# Interface mutations in a thioredoxin minibinder

The binder covers a largely nonpolar surface of a flowering-plant thioredoxin, where β-strands are flanked by helices and by loops bearing polar and charged side chains.

Target sequence: MLVEVRMMGVLVSSPTTLVGQDLSMVVDFTASWCPPCRLIAPFLAELAKKLPQVIFVKVDVDELKQVASDWAIEAMPTFKFLREGKIIDTVVGAKKEELEATIAKHVSTA

Starting 71-residue minibinder: DKAEELKKLADLIKKRAEELKKEHPKYAKLLEKMIKNIEDIIKSKDEEKMKENLIGHILYFMAIEFMIKNQ

The predicted pose of the binder on its target:
Amino acid sequence: MLVEVRMMGVLVSSPTTLVGQDLSMVVDFTASWCPPCRLIAPFLAELAKKLPQVIFVKVDVDELKQVASDWAIEAMPTFKFLREGKIIDTVVGAKKEELEATIAKHVSTA
Amino acid sequence: DKAEELKKLADLIKKRAEELKKEHPKYAKLLEKMIKNIEDIIKSKDEEKMKENLIGHILYFMAIEFMIKNQ
């Protein structure tokens, strides 16, 4: 059974930025009732524009409760970092500097 | 059964990778890597890994489809 995912804020720009690189993916586990999630949303949108080589995916935990449960999401927002389908890192909370640093870490090691 | 779900996902990804080979060879290669990862996880018979990897690969596959659609 495939799990339905709402994808928002995925920005893909120039194909040349994707040449010879594995794509890093950031999954934002969020909810509409989550004030910190709403506060960081504009920041995430700007990151997505600046980093076309990074896939940003938003998962609403109320719409995909099984996914949130399976990945033990206990606080929001939680950011899971994926490469080739595998989880390679996690940032818990609306920590802009930590999020940006972790994204940069995984982009540079691609 | 998570192993069966992973197998169905791998088959779907495999079919999609063949469709993409000519026009999107980089995405096709990425899908092929994901197929190998899925097959390895099934062989592990680790239920927790299979659960995590099922969801992770679904999300990643959907992200690739979104990017192709918006090319």
């Amino acid at each position: 059974m495939l799990v339905e995912v709402r994808m928002m804020g995925v920005l893909v720009s120039s194909p040349t930025t994707l040449v010879g690189q594995d794509l890093s993916m950031v999954v934002d586990f969020t909810a509409s009732w989550c004030p910190p999630c709403r506060l960081i949303a504009p920041f995430l949108a700007e990151l997505a524009k600046k980093l076309p080589q990074v896939i940003f995916v938003k998962v609403d935990v109320d719409e995909l409760k099984q996914v949130a449960s399976d990945w033990a999401i206990e606080a929001m927002p939680t950011f899971k970092f994926l490469r080739e389908g595998k989880i390679i890192d996690t940032v818990v909370g609306a920590k802009k500097e930590e999020l940006e640093a972790t994204i940069a870490k995984h982009v540079s090691t691609a | 059964d998570k192993a069966e779900e992973l197998k169905k996902l791998a088959d779907l990804i495999k079919k999609r990778a063949e469709e993409l080979k000519k026009e999107h060879p980089k995405y096709a290669k990425l899908l092929e890597k994901m197929i190998k990862n899925i097959e390895d996880i099934i062989k592990s018979k680790d239920e927790e890994k299979m659960k995590e990897n099922l969801i992770g690969h679904i999300l990643y596959f959907m992200a690739i489809e979104f990017m192709i659609k918006n090319q």

All structures and changes in binding described here come from computation, not experiment. Each variant is built on, and compared with, the best design so far, called the working design.

## Helix 3 and the adjoining loops

In E52I+M67I, the binder gives up Glu52, which grazes target Trp71, and Met67, which rests on target Leu23 and Ile55. The predicted effect is favorable for binding, and both mutations are kept. Ile52 lies against Trp71 and hydrogen-bonds to it through its backbone, while Ile67 meets target Leu18 and Ile55. Improved nonpolar packing is a plausible cause, though neither mutation is isolated.

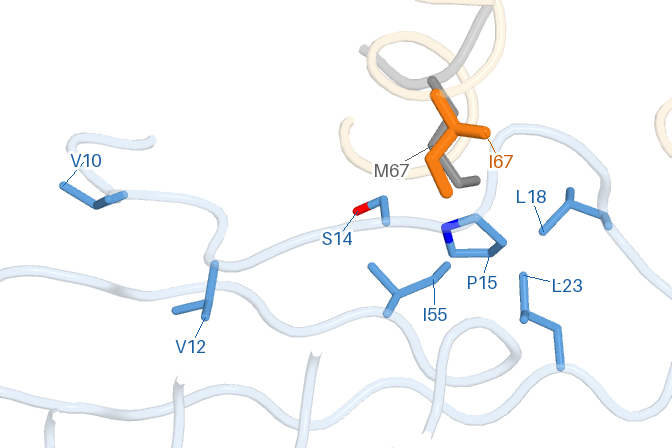
M67I near target Leu18, Leu23 and Ile55, with the old side chain gray, the new one orange and target residues blue. Dashes in these pictures mark polar contacts in a single prediction; the description keeps to bonds found in a majority of the models.

K33R+Y60K changes binder Lys33, which bonds to target Gln21 and Glu84, and Tyr60, which hydrogen-bonds to the target's Leu23 backbone and covers Met25 and Leu82 through Gly85. Following these mutations, the target is expected to be bound far worse. No reliable binding arrangement emerges, perhaps because Lys60 brings a charge into nonpolar surroundings.

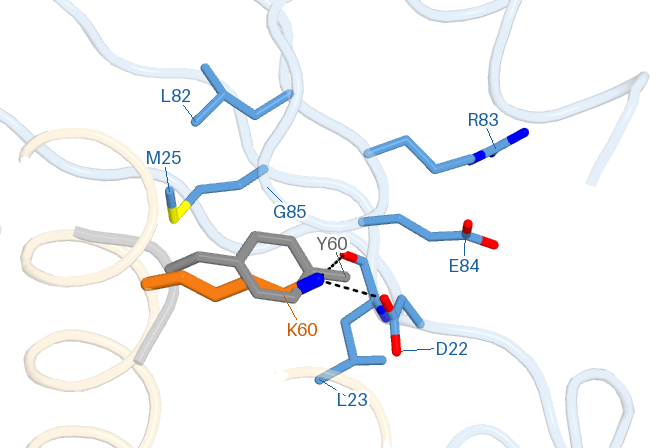
Y60K near target Leu23, Met25 and Leu82.

K33E+M62E replaces the same lysine and binder Met62, which touches target Val5. This variant seems, in the prediction, to bind less strongly. Glu62 forms a salt bridge with target Arg6, but Glu33 sits beside target Glu84, where repulsion may outweigh that gain.

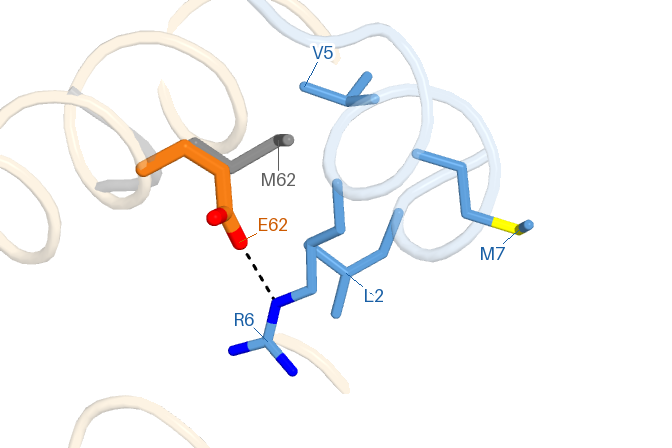
M62E near target Leu2, Val5 and Arg6.

Y27F+L30E alters binder helix 2, where Tyr27 contacts target Leu18 and Leu30 contacts target Glu84. Once the pair is introduced, modelled binding becomes much weaker. Phe27 retains its contact, but Glu30 only brushes target Gln21, and hydrogen bonds to target Gln21 and Gly85 disappear. An acid may again be unwelcome near Glu84, although Y27F could contribute.

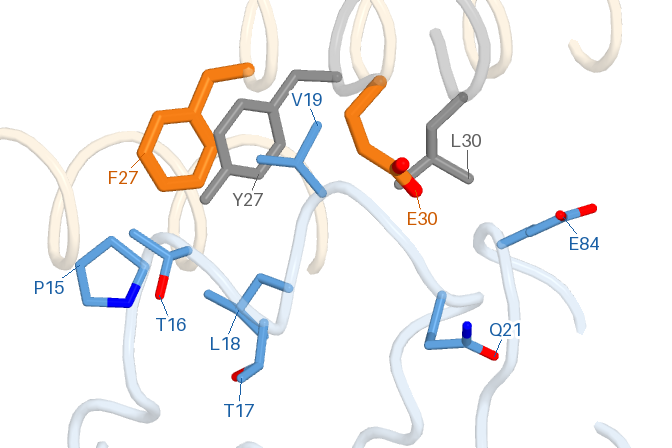
L30E and Y27F near target Leu18, Gln21 and Glu84.

Y60L alone removes the binder's aromatic ring from target Met25 and the Leu82–Gly85 stretch. The variant is predicted to be a far worse binder than the working design. It cannot be placed on the target with confidence, suggesting that this version of the binder relies on the tyrosine's reach or hydrogen bond.

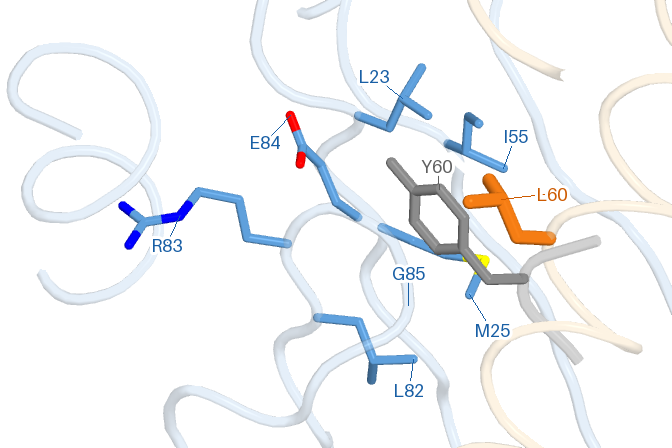
Y60L near target Leu23, Met25 and Glu84.

I58T changes binder Ile58, which has no persistent target contact. The computed complex is likely tighter, and the mutation is retained. The smaller, more polar threonine has no steady partner either, so contacts do not explain the gain.

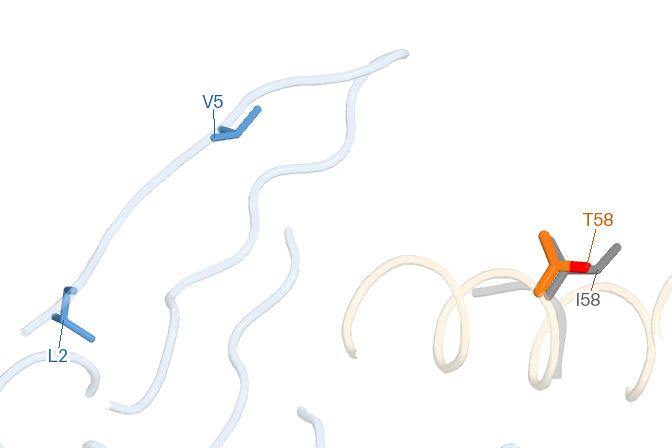
I58T near target Leu2 and Val5.

## The target's Glu84 loop, strands and Trp71

N37R+H57Y replaces binder Asn37 and His57, both hydrogen-bonded to the target's Glu84 backbone, with His57 also bonding to Gly85. The predicted effect is strongly unfavorable. No dependable complex is obtained, possibly because the larger side chains cannot both fit against the loop in this arrangement.

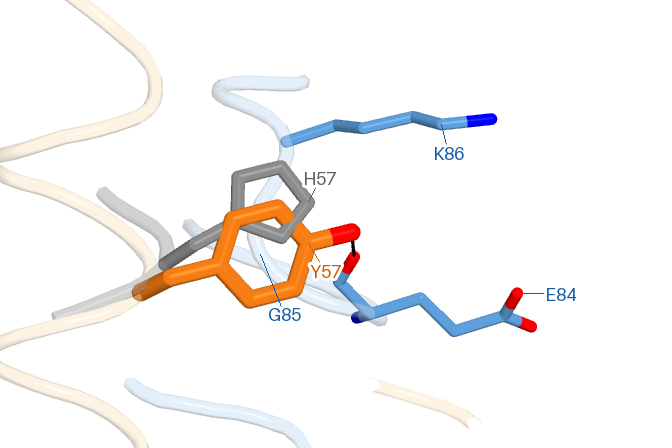
H57Y near target Glu84, Gly85 and Lys86.

Y27F+A63F changes binder Tyr27, on target Leu18, and Ala63, which scarcely reaches target Met25, Ile55 and Val57. With these mutations, the target is expected to be bound far worse. Phe27 stays on Leu18 and Phe63 contacts target Val12, Pro15, Met25 and Ile55, but binder Leu59 leaves target Trp71. The added bulk may lever helix 3 out of place, though Y27F is not excluded as a cause.

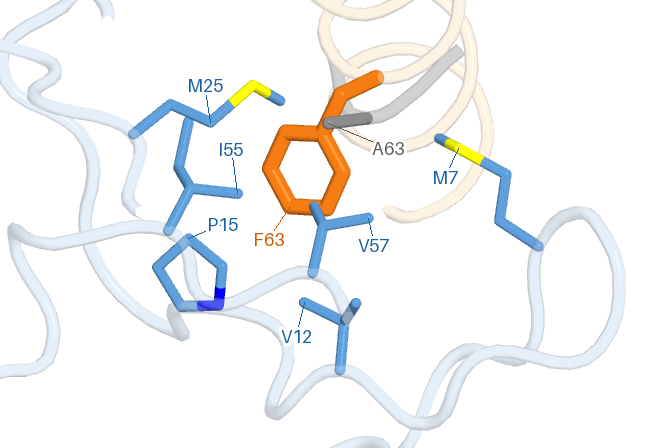
A63F near target Val12, Pro15, Met25 and Ile55.

K29H+I52F replaces binder Lys29, against target Gln21, and Ile52, against target Trp71 and Ile87. The modelled variant appears to bind less strongly. Phe52 keeps the same partners, whereas His29 has no lasting contact, and binder Leu30, Met34 and Asn37 lose interactions with target Glu84. Either mutation might loosen the seating of helix 2.

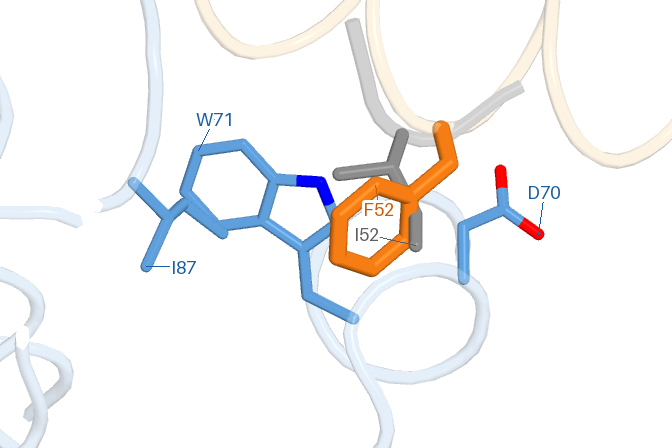
I52F near target Trp71 and Ile87.

G56Y+Y60N enlarges binder Gly56, which skims target Trp71, Leu82 and Gly85, and shortens Tyr60, which lies along the Glu84 loop. With both in place, the design becomes a much weaker binder in the prediction. Its placement is uncertain; crowding at position 56, loss of the Tyr60 contacts, or both may be responsible.

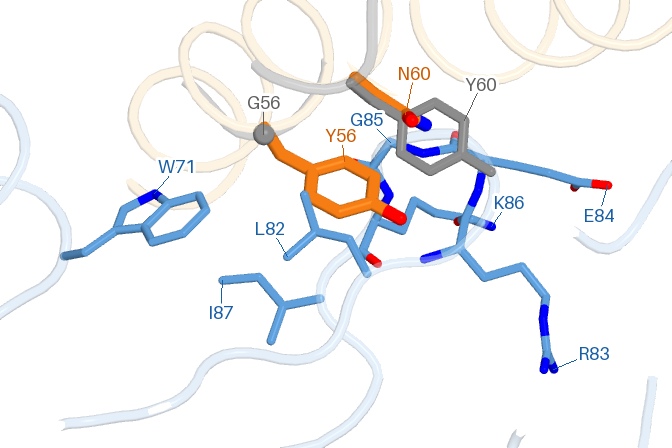
Y60N and G56Y, overlaid on the earlier design's pose, near target Trp71, Leu82 and Gly85.

L30V+K33R+N53D changes binder Leu30 and Lys33, which both touch target Glu84, the lysine through a salt bridge, and Asn53, which grazes target Gly85 and Lys86. The variant is a better predicted binder and becomes the working design. Arg33 rests on Glu84 without the salt bridge, Val30 and Asp53 make only marginal contact, and binder Tyr60 loses its hydrogen bond to Glu84. These contacts leave the improvement unexplained.

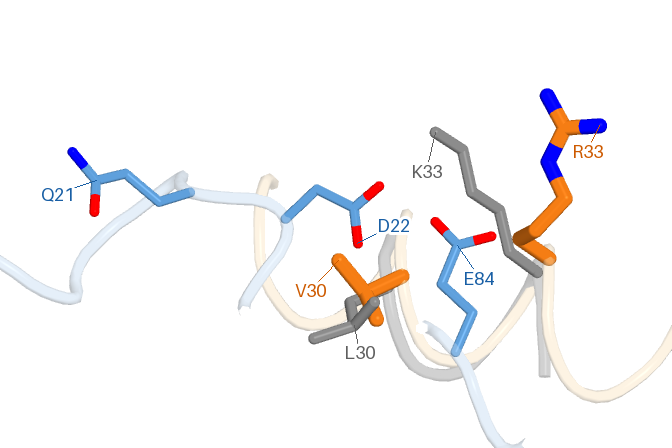
K33R and L30V near target Gln21 and Glu84.

Y60L+M62V replaces binder Tyr60, still spanning target Met25 and Leu82–Gly85, and Met62, on target Val5. The modelled complex is likely tighter, and both mutations are carried forward. Leu60 settles on target Leu23 and Met25, and Val62 keeps the Val5 contact. The binder shifts, bringing its Leu54 and Ile55 onto target Met1 as helix 2 gives up contacts with Glu84. Because Y60L alone is strongly unfavorable earlier, leucine probably depends on this shifted fit, enabled by M62V, the intervening mutations or both.

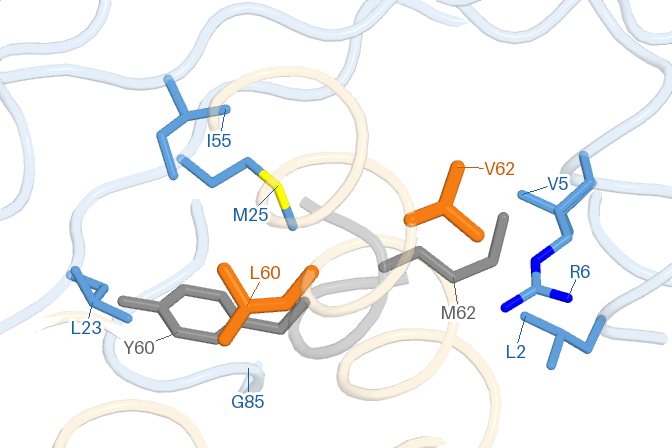
Y60L and M62V near target Val5, Leu23 and Met25.

## The polar rim and the target's N-terminal helix

N37R lengthens binder Asn37, now only lightly touching target Glu84. The predicted effect is about neutral, and the mutation is not kept. Arg37 gains a salt bridge with Glu84 and a hydrogen bond to its backbone, but the costs of shedding water and ordering a flexible side chain may cancel the benefit.

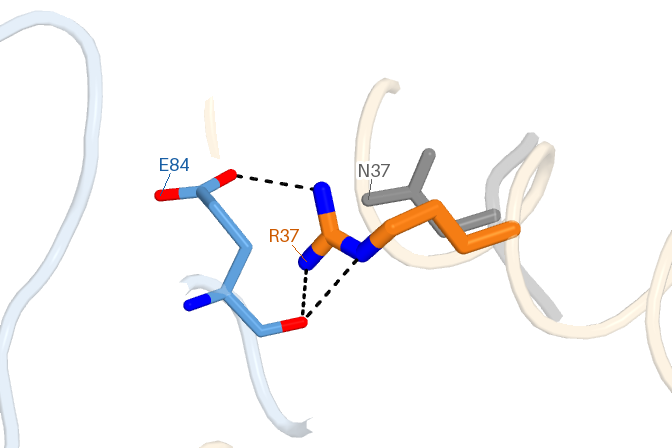
N37R beside target Glu84.

K2M+L12F+H57Y changes binder Lys2 and Leu12, which brush target Asp70 and Leu2 respectively, and His57, which engages target Glu84, Gly85 and Lys86. Following these mutations, the target is predicted to be bound far worse. Met2 finds no steady partner, and Phe12 lies on Leu2. Tyr57 keeps the Glu84 backbone bond but loses Lys86, and binder Ile52 leaves target Ile87. Tyrosine may fit this loop poorly, although H57Y is never tested alone.

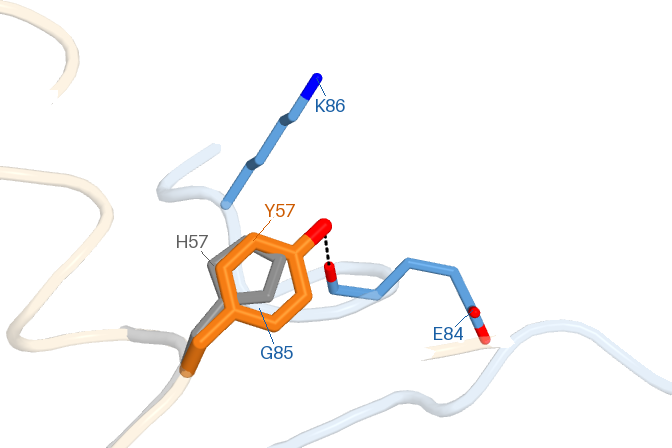
H57Y beside target Glu84, Gly85 and Lys86.

F61Y adds a hydroxyl to binder Phe61, which sits on target Leu2. By computation, the variant seems to bind about as strongly, so Phe61 stays. Tyr61 preserves the contact and binder Leu12 joins it, perhaps offsetting a lost salt bridge between binder Glu65 and target Arg6.

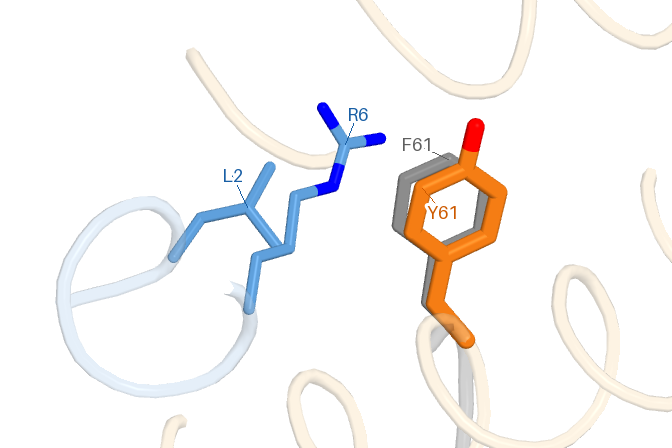
F61Y near target Leu2 and Arg6.

N37R+K51R replaces binder Asn37, at the edge of target Glu84, and Lys51, against target Asp70. Once both are introduced, predicted binding becomes weaker. Arg37 again pairs with Glu84 and Arg51 hydrogen-bonds to the Asp70 backbone, but binder His57 and Phe61 lose target Lys86 and Leu2, respectively. Since N37R alone is neutral, K51R or the combination probably disturbs packing elsewhere.

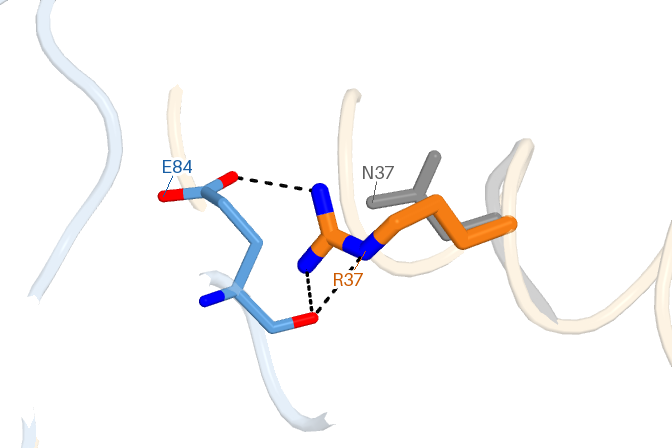
N37R near target Glu84.

## The whole interface

The best design carries L30V+K33R+E52I+N53D+I58T+Y60L+M62V+M67I. It is predicted to bind far better than the starting design, with a confidently modelled interface.

Final sequence: DKAEELKKLADLIKKRAEELKKEHPKYAKVLERMIKNIEDIIKSKDEEKMKIDLIGHTLLFVAIEFIIKNQ

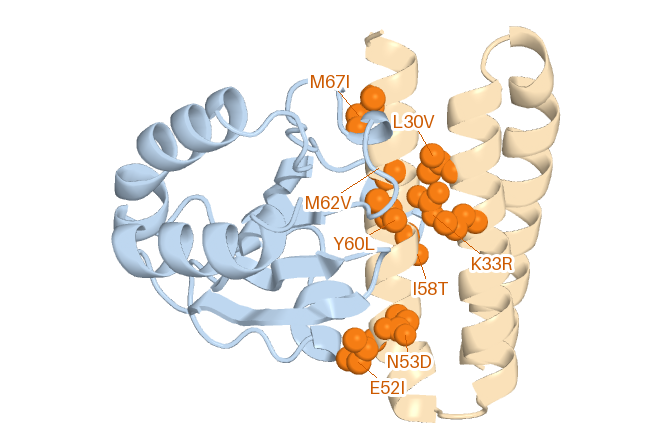
The final complex, with the target pale blue, the binder pale orange and side chains that differ from the start as orange spheres.

The predictions favor a mostly aliphatic face on binder helix 3. Its Ile52, Ile55 and Leu59 gather around target Trp71, Leu60 covers target Leu23 and Met25, and Ile67 meets target Val12, Pro15 and Ile55. A small Thr58, an aromatic residue at 61 and Val62 face the target's N-terminal helix. At the target's Glu84 loop, the favored design has His57 bonding to the backbone and a positive residue at 33, which forms a salt bridge in the final model.

The predictions disfavor variants with acids at binder positions 30 or 33, large rings at 52, 56, 57 or 63, or lysine or asparagine at 60, although all of these come from combined mutations. Position 60 appears to need a substantial hydrophobic side chain, with the choice of tyrosine or leucine depending on the surrounding sequence. Extra salt bridges at the rim bring no predicted gain by themselves, and are best not bought at the expense of packing.